Side chains at a minibinder's interface with an SseB domain protein

A proline in a loop between helices marks this site on the SseB protein N-terminal domain-containing protein, the target of a 67-residue minibinder. All structures and binding effects described here come from computation rather than measurement.

Target sequence: MGARGRFPQSYENVPVRKALAVIAAEPTLENLAELLTAAKKGGLVVDVTGSDPGEVRLRIIGSTTGEAVLPLFTSMRALRAAVGGSAAGGGTRVQAIIVPGPEALGHIASADFVAVQFDPGTPHALVVARSHIEAALSER

Starting binder, the initial lead: MPSPADRAAAGFLLLILLAQRAMGDPSLDPARMSDERMEEFIRRLAAGLPADDPEFRELRREWRRRR

Modelled complex:
């Protein structure tokens, strides 16, 4: 089990989950701004399965053209739902940390990620391009 | 002539639809959404983008093939 981060394992970022539902229903710049504001104020779950002490490994999702996308989750339940369907017979232990949103989003810089996908595999999943994430992180 | 606000809204809508298409399964993937919703988005795109915008033209071409 890696570091747990700064939030309890039962944590859910309800504001982000709700903002994801809103932008899925109505994709506008205002709704994206609300999503990213919410993401910067709370915690997000990062999948670090396979990490060793002193070496963090991040889950990568591939786009249809093979580009790297960083998955982030609003809760441990969302993470477990996303990985549970792929755990055929192996029982792979999931490792996750729940950290402040700016730290989670900042992992986009740790590789050539082209985007973040929030809550993959859910009806409210959303891909947000790297440029929008970087703009949100630099805003102040 | 479209307003700056209409151009910005259409540009964002195009960008986000293309990003969802690249991942293949979100609710806003043009290949997976209902015909009615896609028609609405096409109207919004047309309100702010020229008809000859290369990515918008390709999106319309893909939409017509799908019917």
């Amino acid at each position: 089990m890696g570091a747990r981060g700064r939030f309890p394992q039962s944590y859910e970022n309800v504001p982000v989950r709700k903002a994801l539902a809103v932008i899925a229903a109505e994709p506008t710049l205002e709704n994206l701004a609300e999503l990213l504001t919410a993401a910067k104020k709370g915690g997000l779950v990062v999948d670090v399965t396979g990490s060793d002490p002193g070496e963090v490994r991040l889950r990568i999702i591939g786009s249809t053209t093979g580009e790297a996308v960083l998955p982030l989750f609003t809760s441990m339940r969302a993470l477990r739902a996303a990985v549970g369907g792929s755990a055929a017979g192996g029982g792979t232990r999931v490792q996750a940390i729940i950290v402040p949103g700016p730290e989670a989003l900042g992992h986009i810089a740790s590789a050539d990620f082209v985007a973040v996908q929030f809550d993959p595999g859910t009806p409210h999943a959303l891909v947000v391009a790297r440029s929008h994430i970087e703009a949100a992180l630099s805003e102040r | 002539m479209p307003s700056p606000a209409d151009r910005a809204a259409a540009g964002f809508l195009l960008l986000i639809l293309l990003a969802q298409r690249a991942m293949g399964d979100p609710s806003l993937d043009p290949a997976r959404m209902s015909d009615e919703r896609m028609e609405e988005f096409i109207r919004r795109l047309a309100a702010g983008l020229p008809a000859d915008d290369p990515e918008f033209r390709e999106l319309r071409r893909e939409w017509r093939r799908r019917r």

What does Met23→Ala do in the binder's first helix? The variant badly underperforms the start in silico. Methionine nestles against target Ile61, Ser63, Val69 and Val127, whereas the alanine variant cannot be placed reliably. A methyl group is probably too short to cover this largely nonpolar patch.

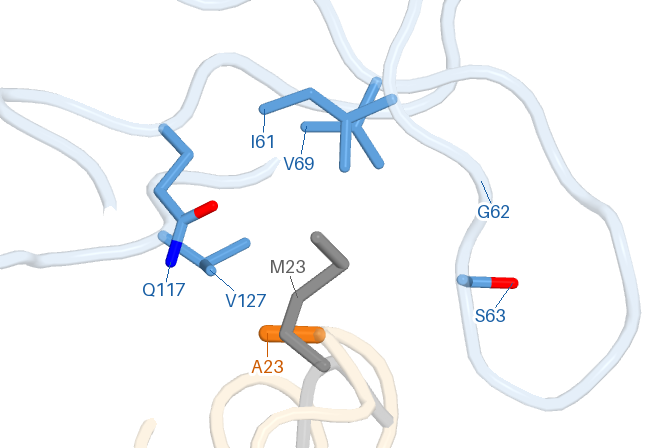
Met23→Ala overlaid on the earlier pose, with the old side chain gray, the new one orange, and target residues including Ile61, Val69 and Val127 blue. Throughout, dashed lines are the polar contacts of just the one model drawn; the text goes by what most predictions agree on, which may be fewer bonds.

How does Gln20→Asn + Leu28→Ala fare, in the first helix and the following loop? The modelled interface deteriorates. Gln20 hydrogen-bonds to the backbone of target Val127, and Leu28 rests on target Ala24 and Pro27. With both shortened, no dependable pose emerges, and neither swap can be blamed alone.

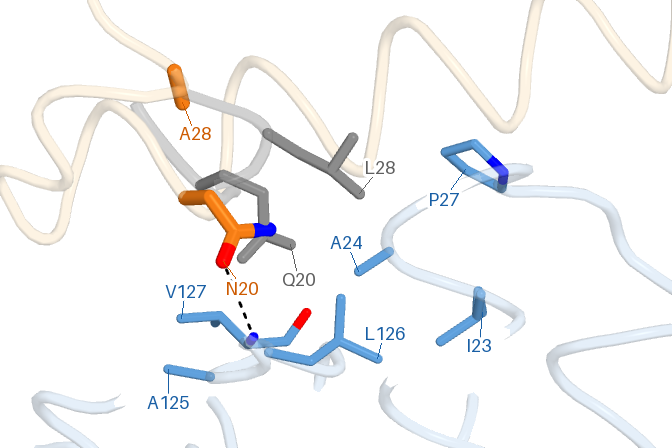
Gln20→Asn + Leu28→Ala beside target Ala24, Pro27 and Val127.

What follows from Ala9→Glu in the first helix? The modelled interface improves greatly, making this the current lead. Alanine has no lasting contact, while glutamate lies against target Leu29 and hydrogen-bonds to its backbone. Exposed backbone amides near the start of a helix suit a carboxylate, which may explain the gain.

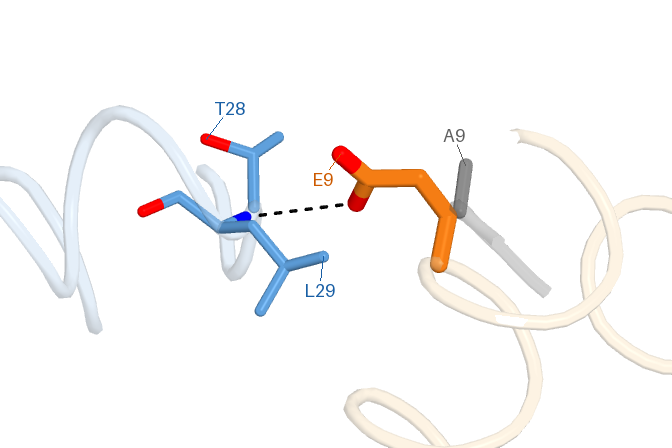
Ala9→Glu beside target Thr28 and Leu29.

And Glu9→Leu at the same position? In silico, it falls far behind the current lead. Leucine's side chain cannot reproduce the hydrogen bond to target Leu29, and the binder's placement becomes uncertain. Nonpolar bulk seems a poor substitute for the carboxylate.

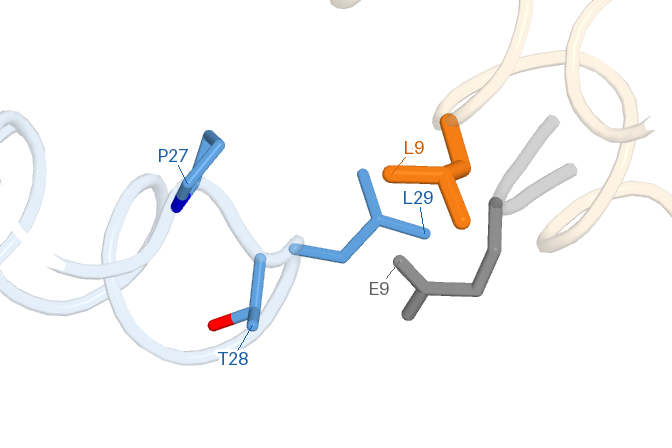
Glu9→Leu near target Pro27, Thr28 and Leu29.

How does Leu15→Asp + Gln20→Asn, both in the first helix, compare? It outperforms the current lead in silico, and both swaps are kept. Position 15 trades packing against target Ala129 for a hydrogen bond to His132. Asn20 preserves glutamine's bond to the target's Val127 backbone but leaves Leu126, which binder Leu28 now touches. The new polar pairing may help, though the swaps' contributions are not separated.

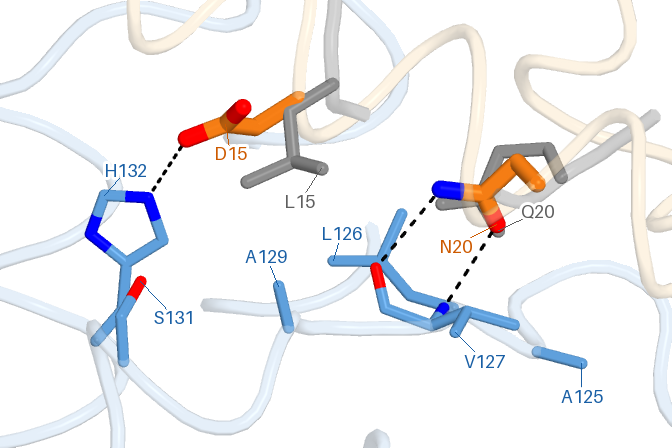
Leu15→Asp + Gln20→Asn with target Leu126, Val127, Ala129 and His132.

What is the effect of Ser27→Phe in the binder's loop? This variant underperforms in silico. Serine hydrogen-bonds to the target backbone at Pro123 and Ala125, while phenylalanine only leans on Pro123. Binder Asp25 and Leu28 also lose contacts, suggesting that the ring disturbs the surrounding loop.

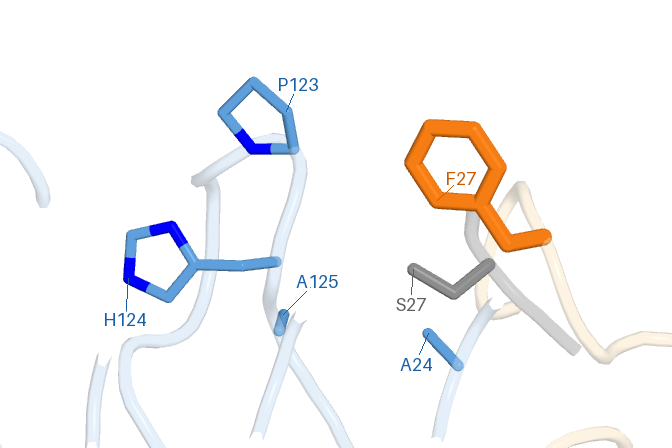
Ser27→Phe near target Pro123 and Ala125.

Where does Ala22→Ile + Met23→Leu, late in the first helix, leave the design? The modelled interface deteriorates sharply. Ile22 touches target Ser63 but lacks the bonds that alanine's backbone makes to Thr64. Leu23 retains methionine's target partners except Ile61. Branching at either position could spoil a close fit against the strands.

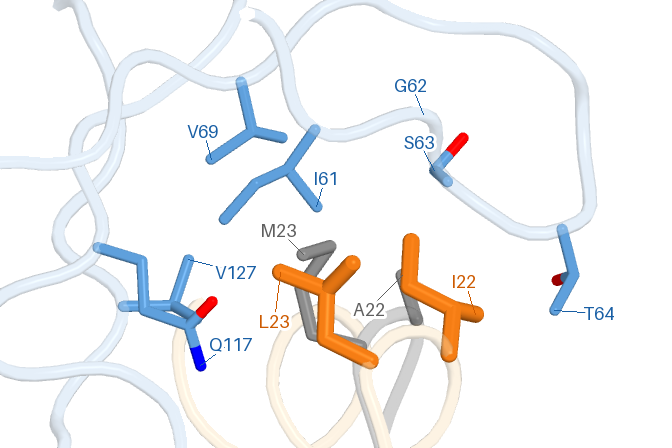
Ala22→Ile + Met23→Leu with target Ile61, Ser63, Thr64 and Val69.

What about Leu13→Ile + Phe41→Val, in the first and second helices respectively? The pair underperforms by a wide margin in silico. Both original side chains press against target Pro27, but Ile13 only grazes it and Val41 has no stable partner. Binder Glu9, Asp15 and Asp25 lose contacts too. Enclosing the proline's nonpolar ring may help steady the wider interface.

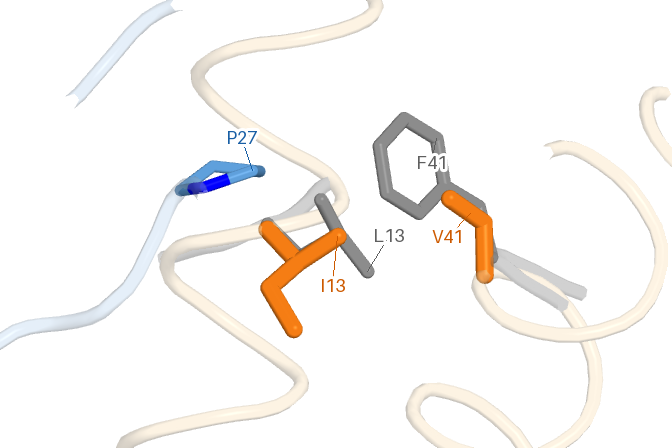
Leu13→Ile + Phe41→Val around target Pro27.

How does the first helix take Glu9→Met? A large deterioration of the modelled interface follows. Methionine keeps glutamate's contact with target Thr28 but neither packs against nor bonds to Leu29, and binder Phe12 leaves target Ile23. Similar reach apparently cannot replace the polar end group.

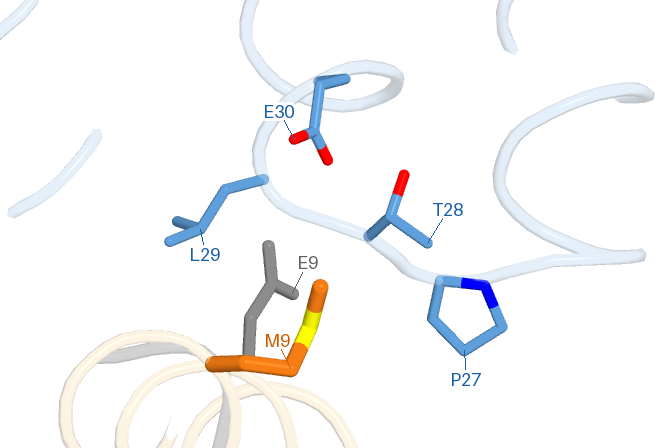
Glu9→Met beside target Thr28 and Leu29.

What comes of Asp25→Ser in the loop? The modelled interface improves, and the variant becomes the current lead. Aspartate hydrogen-bonds to target Gln117 and rests on Ala125, whereas serine merely brushes these and Val127. Binder Ser27 also loses its bond to target Ala125. These contacts do not explain the gain, though serine might avoid the cost of partly burying a charge.

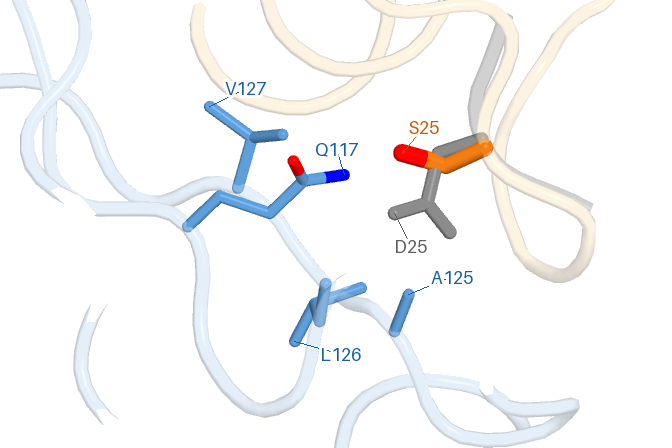
Asp25→Ser near target Gln117, Ala125 and Val127.

How does Ala8→Leu in the first helix turn out? It performs about the same in silico, so the current lead keeps alanine. Either side chain only skims target Leu29, suggesting that the added bulk finds little to cover.

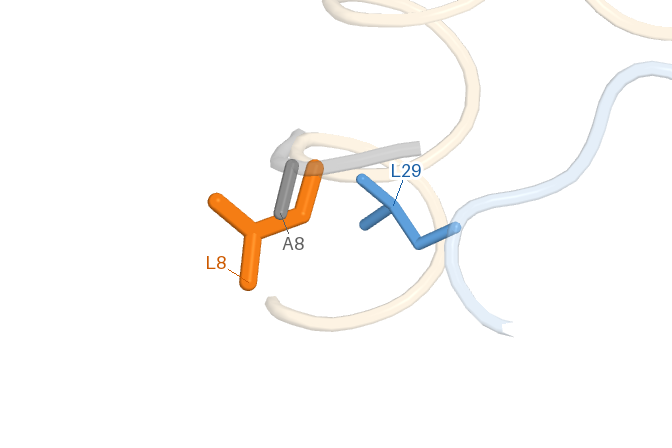
Ala8→Leu beside target Leu29.

What does the neighbouring swap Glu9→Ile bring? The variant strongly underperforms in silico. Glutamate's packing against target Thr28 and Leu29, along with its backbone bond, gives way to a glancing contact with Leu29. Binder Ser27 gains a contact with target Ala24, but binder Phe12 and Arg37 lose packing. The missing hydrogen bond is again a likely cause.

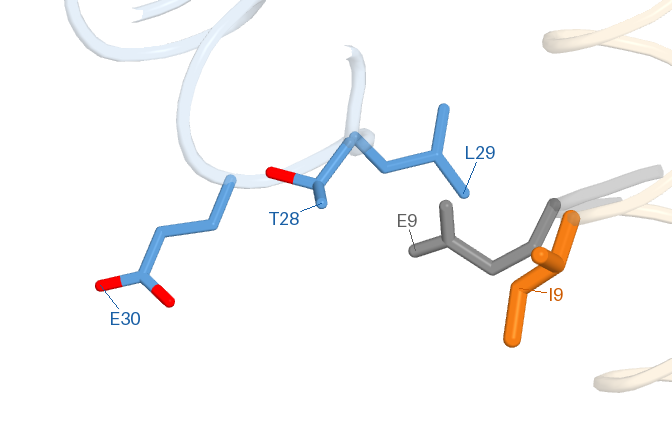
Glu9→Ile with target Thr28, Leu29 and Glu30.

What happens with Asn20→Arg + Met23→Ala in the first helix? The modelled interface deteriorates severely. Arg20 gives up the bond to target Val127 and scarcely reaches Thr64, while Ala23 holds none of methionine's contacts. The binder shifts, and its Asp15 and Ala22 lose their bonds to target His132 and Thr64. Losing methionine probably contributes, but arginine's share is unclear.

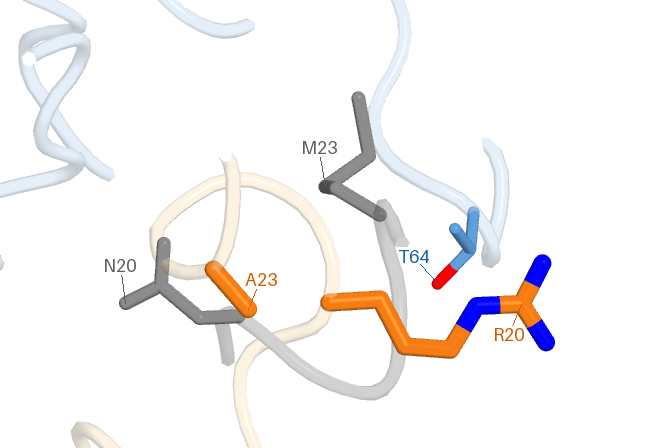
Asn20→Arg + Met23→Ala near target Thr64, with the earlier binder overlaid on the variant's pose.

How does the loop respond to Leu28→Phe? In silico, the variant underperforms the current lead. Both side chains meet target Ala24, Pro27 and Leu126, but binder Pro26 now parts from target Pro123, and binder Arg37 stops packing against target Ala25. The larger ring may nudge its neighbours out of place.

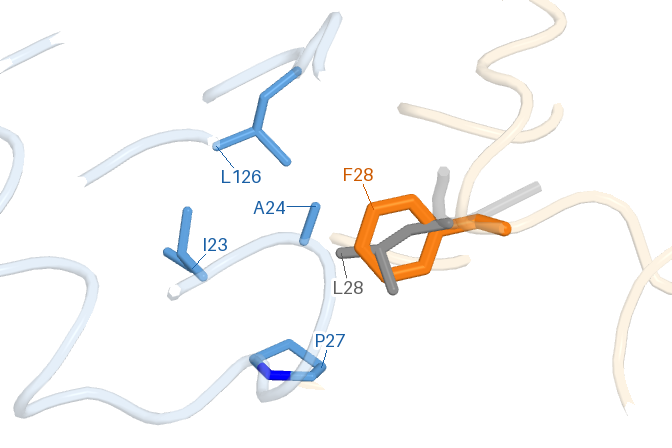
Leu28→Phe among target Ala24, Pro27 and Leu126.

What results from Glu9→Tyr + Arg44→Trp, in the first and second helices? Together they make the modelled interface deteriorate markedly. Tyr9 bonds to the target backbone at Pro27 instead of Leu29. Arg44 has a salt bridge to target Glu26 and a bond to the Pro27 backbone, while tryptophan finds no steady contact. Either lost charge could matter.

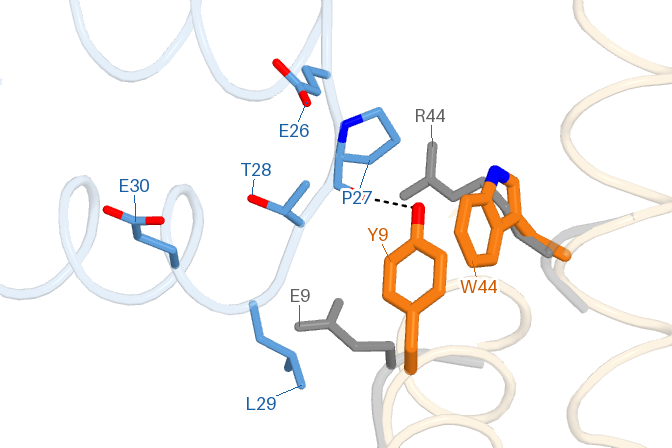
Glu9→Tyr + Arg44→Trp with target Glu26, Pro27 and Leu29.

How does Met23→Ala alone fare in the current lead? It underperforms in silico, though less severely than in the starting design. Ala23 bonds through its backbone to target Gln117, but methionine's packing is gone, as are the hydrogen bonds from binder Asp15 and Ala22. The long side chain appears to help seat the whole helix.

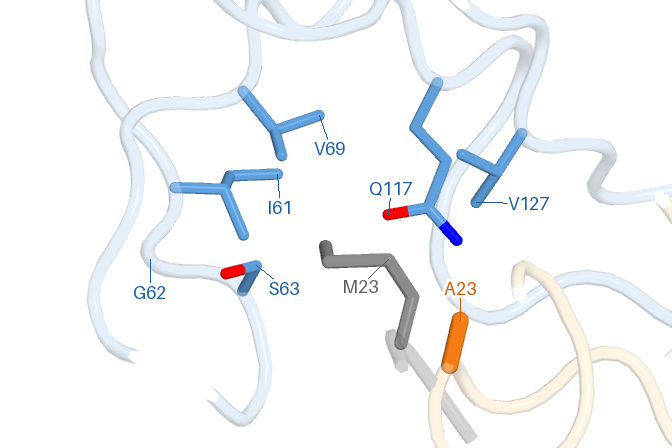
Met23→Ala with target Ile61, Val69, Gln117 and Val127.

And Ser25→Leu in the loop? The modelled interface deteriorates steeply. Leucine packs against target Gln117 and Ala125, which serine hardly touches, yet binder Pro26 and Arg37 lose packing against target Pro123 and Ala25. Since serine also outperforms aspartate in silico, small size may be what suits this position.

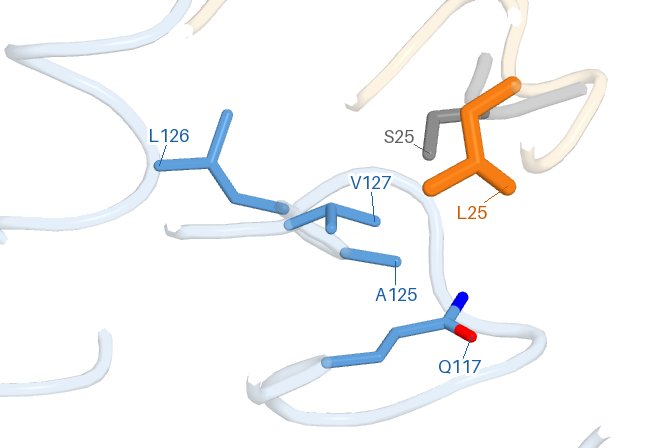
Ser25→Leu beside target Gln117 and Ala125.

What does Leu28→Met do in the same loop? This swap underperforms in silico. Methionine keeps leucine's contacts with target Ala24, Pro27 and Leu126, but binder Pro26 separates from target Pro123, as it does with phenylalanine here. Leucine's particular shape may position the loop best.

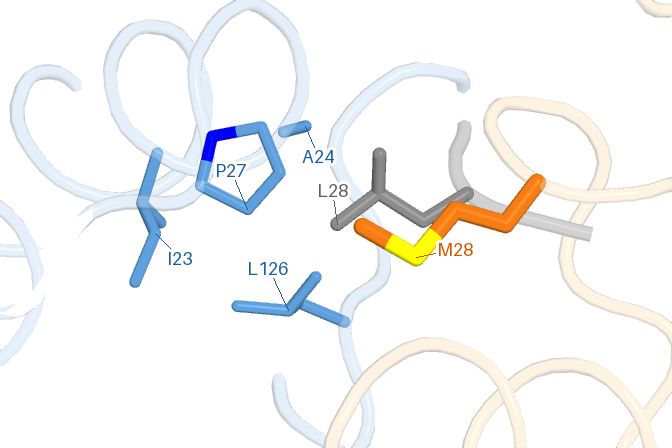
Leu28→Met among target Ala24, Pro27 and Leu126.

How does Arg37→Val in the second helix compare? It heavily underperforms the current lead in silico. Arginine hydrogen-bonds to the backbone of target Ala24 and Ala25 and lies against Ala25, whereas the valine variant has no reliable placement. Free carbonyls at a helix's end suit a long, positive donor, a role valine presumably cannot fill.

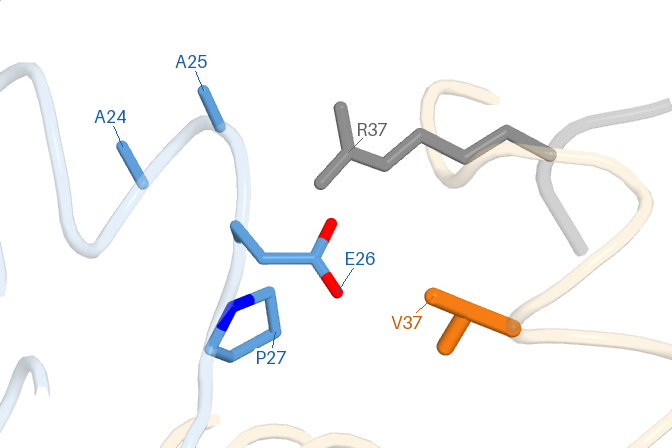
Arg37→Val overlaid on the earlier pose, near target Ala24 and Ala25.

The best design overall carries Ala9→Glu + Leu15→Asp + Gln20→Asn + Asp25→Ser. It far outperforms the start in silico, and its interface is predicted with confidence.

Final sequence: MPSPADRAEAGFLLDILLANRAMGSPSLDPARMSDERMEEFIRRLAAGLPADDPEFRELRREWRRRR

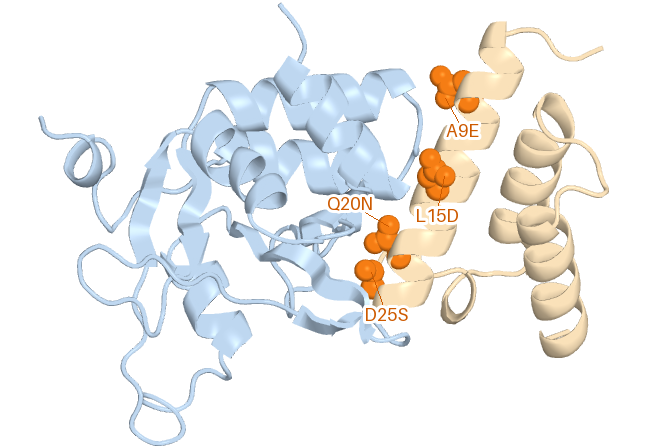
The whole final complex, with the target pale blue, the binder pale orange and side chains that differ from the start as orange spheres.

The predictions favor a binder that covers two largely nonpolar patches. Binder Met23 reaches across target Ile61, Ser63, Val69 and Val127, while binder Phe12, Leu13, Leu28 and Phe41 surround target Pro27. At position 28, leucine is preferred to phenylalanine or methionine. Leu13 and Phe41 are tested only together, and the case for Phe12 rests on contacts alone.

Around these patches, the predictions favor polar side chains that meet the target's backbone, above all binder Glu9 at target Leu29 and binder Arg37 at target Ala24 and Ala25. Binder Asp15, Asn20, Ala22 and Arg44 pair with target His132, Val127, Thr64 and Glu26 respectively, though their support comes from combined swaps. Binder position 25 does best with a small serine. For predicted binding, the changes to avoid are nonpolar side chains at 9 or 37, shortening Met23, and added bulk at loop positions 25 and 27.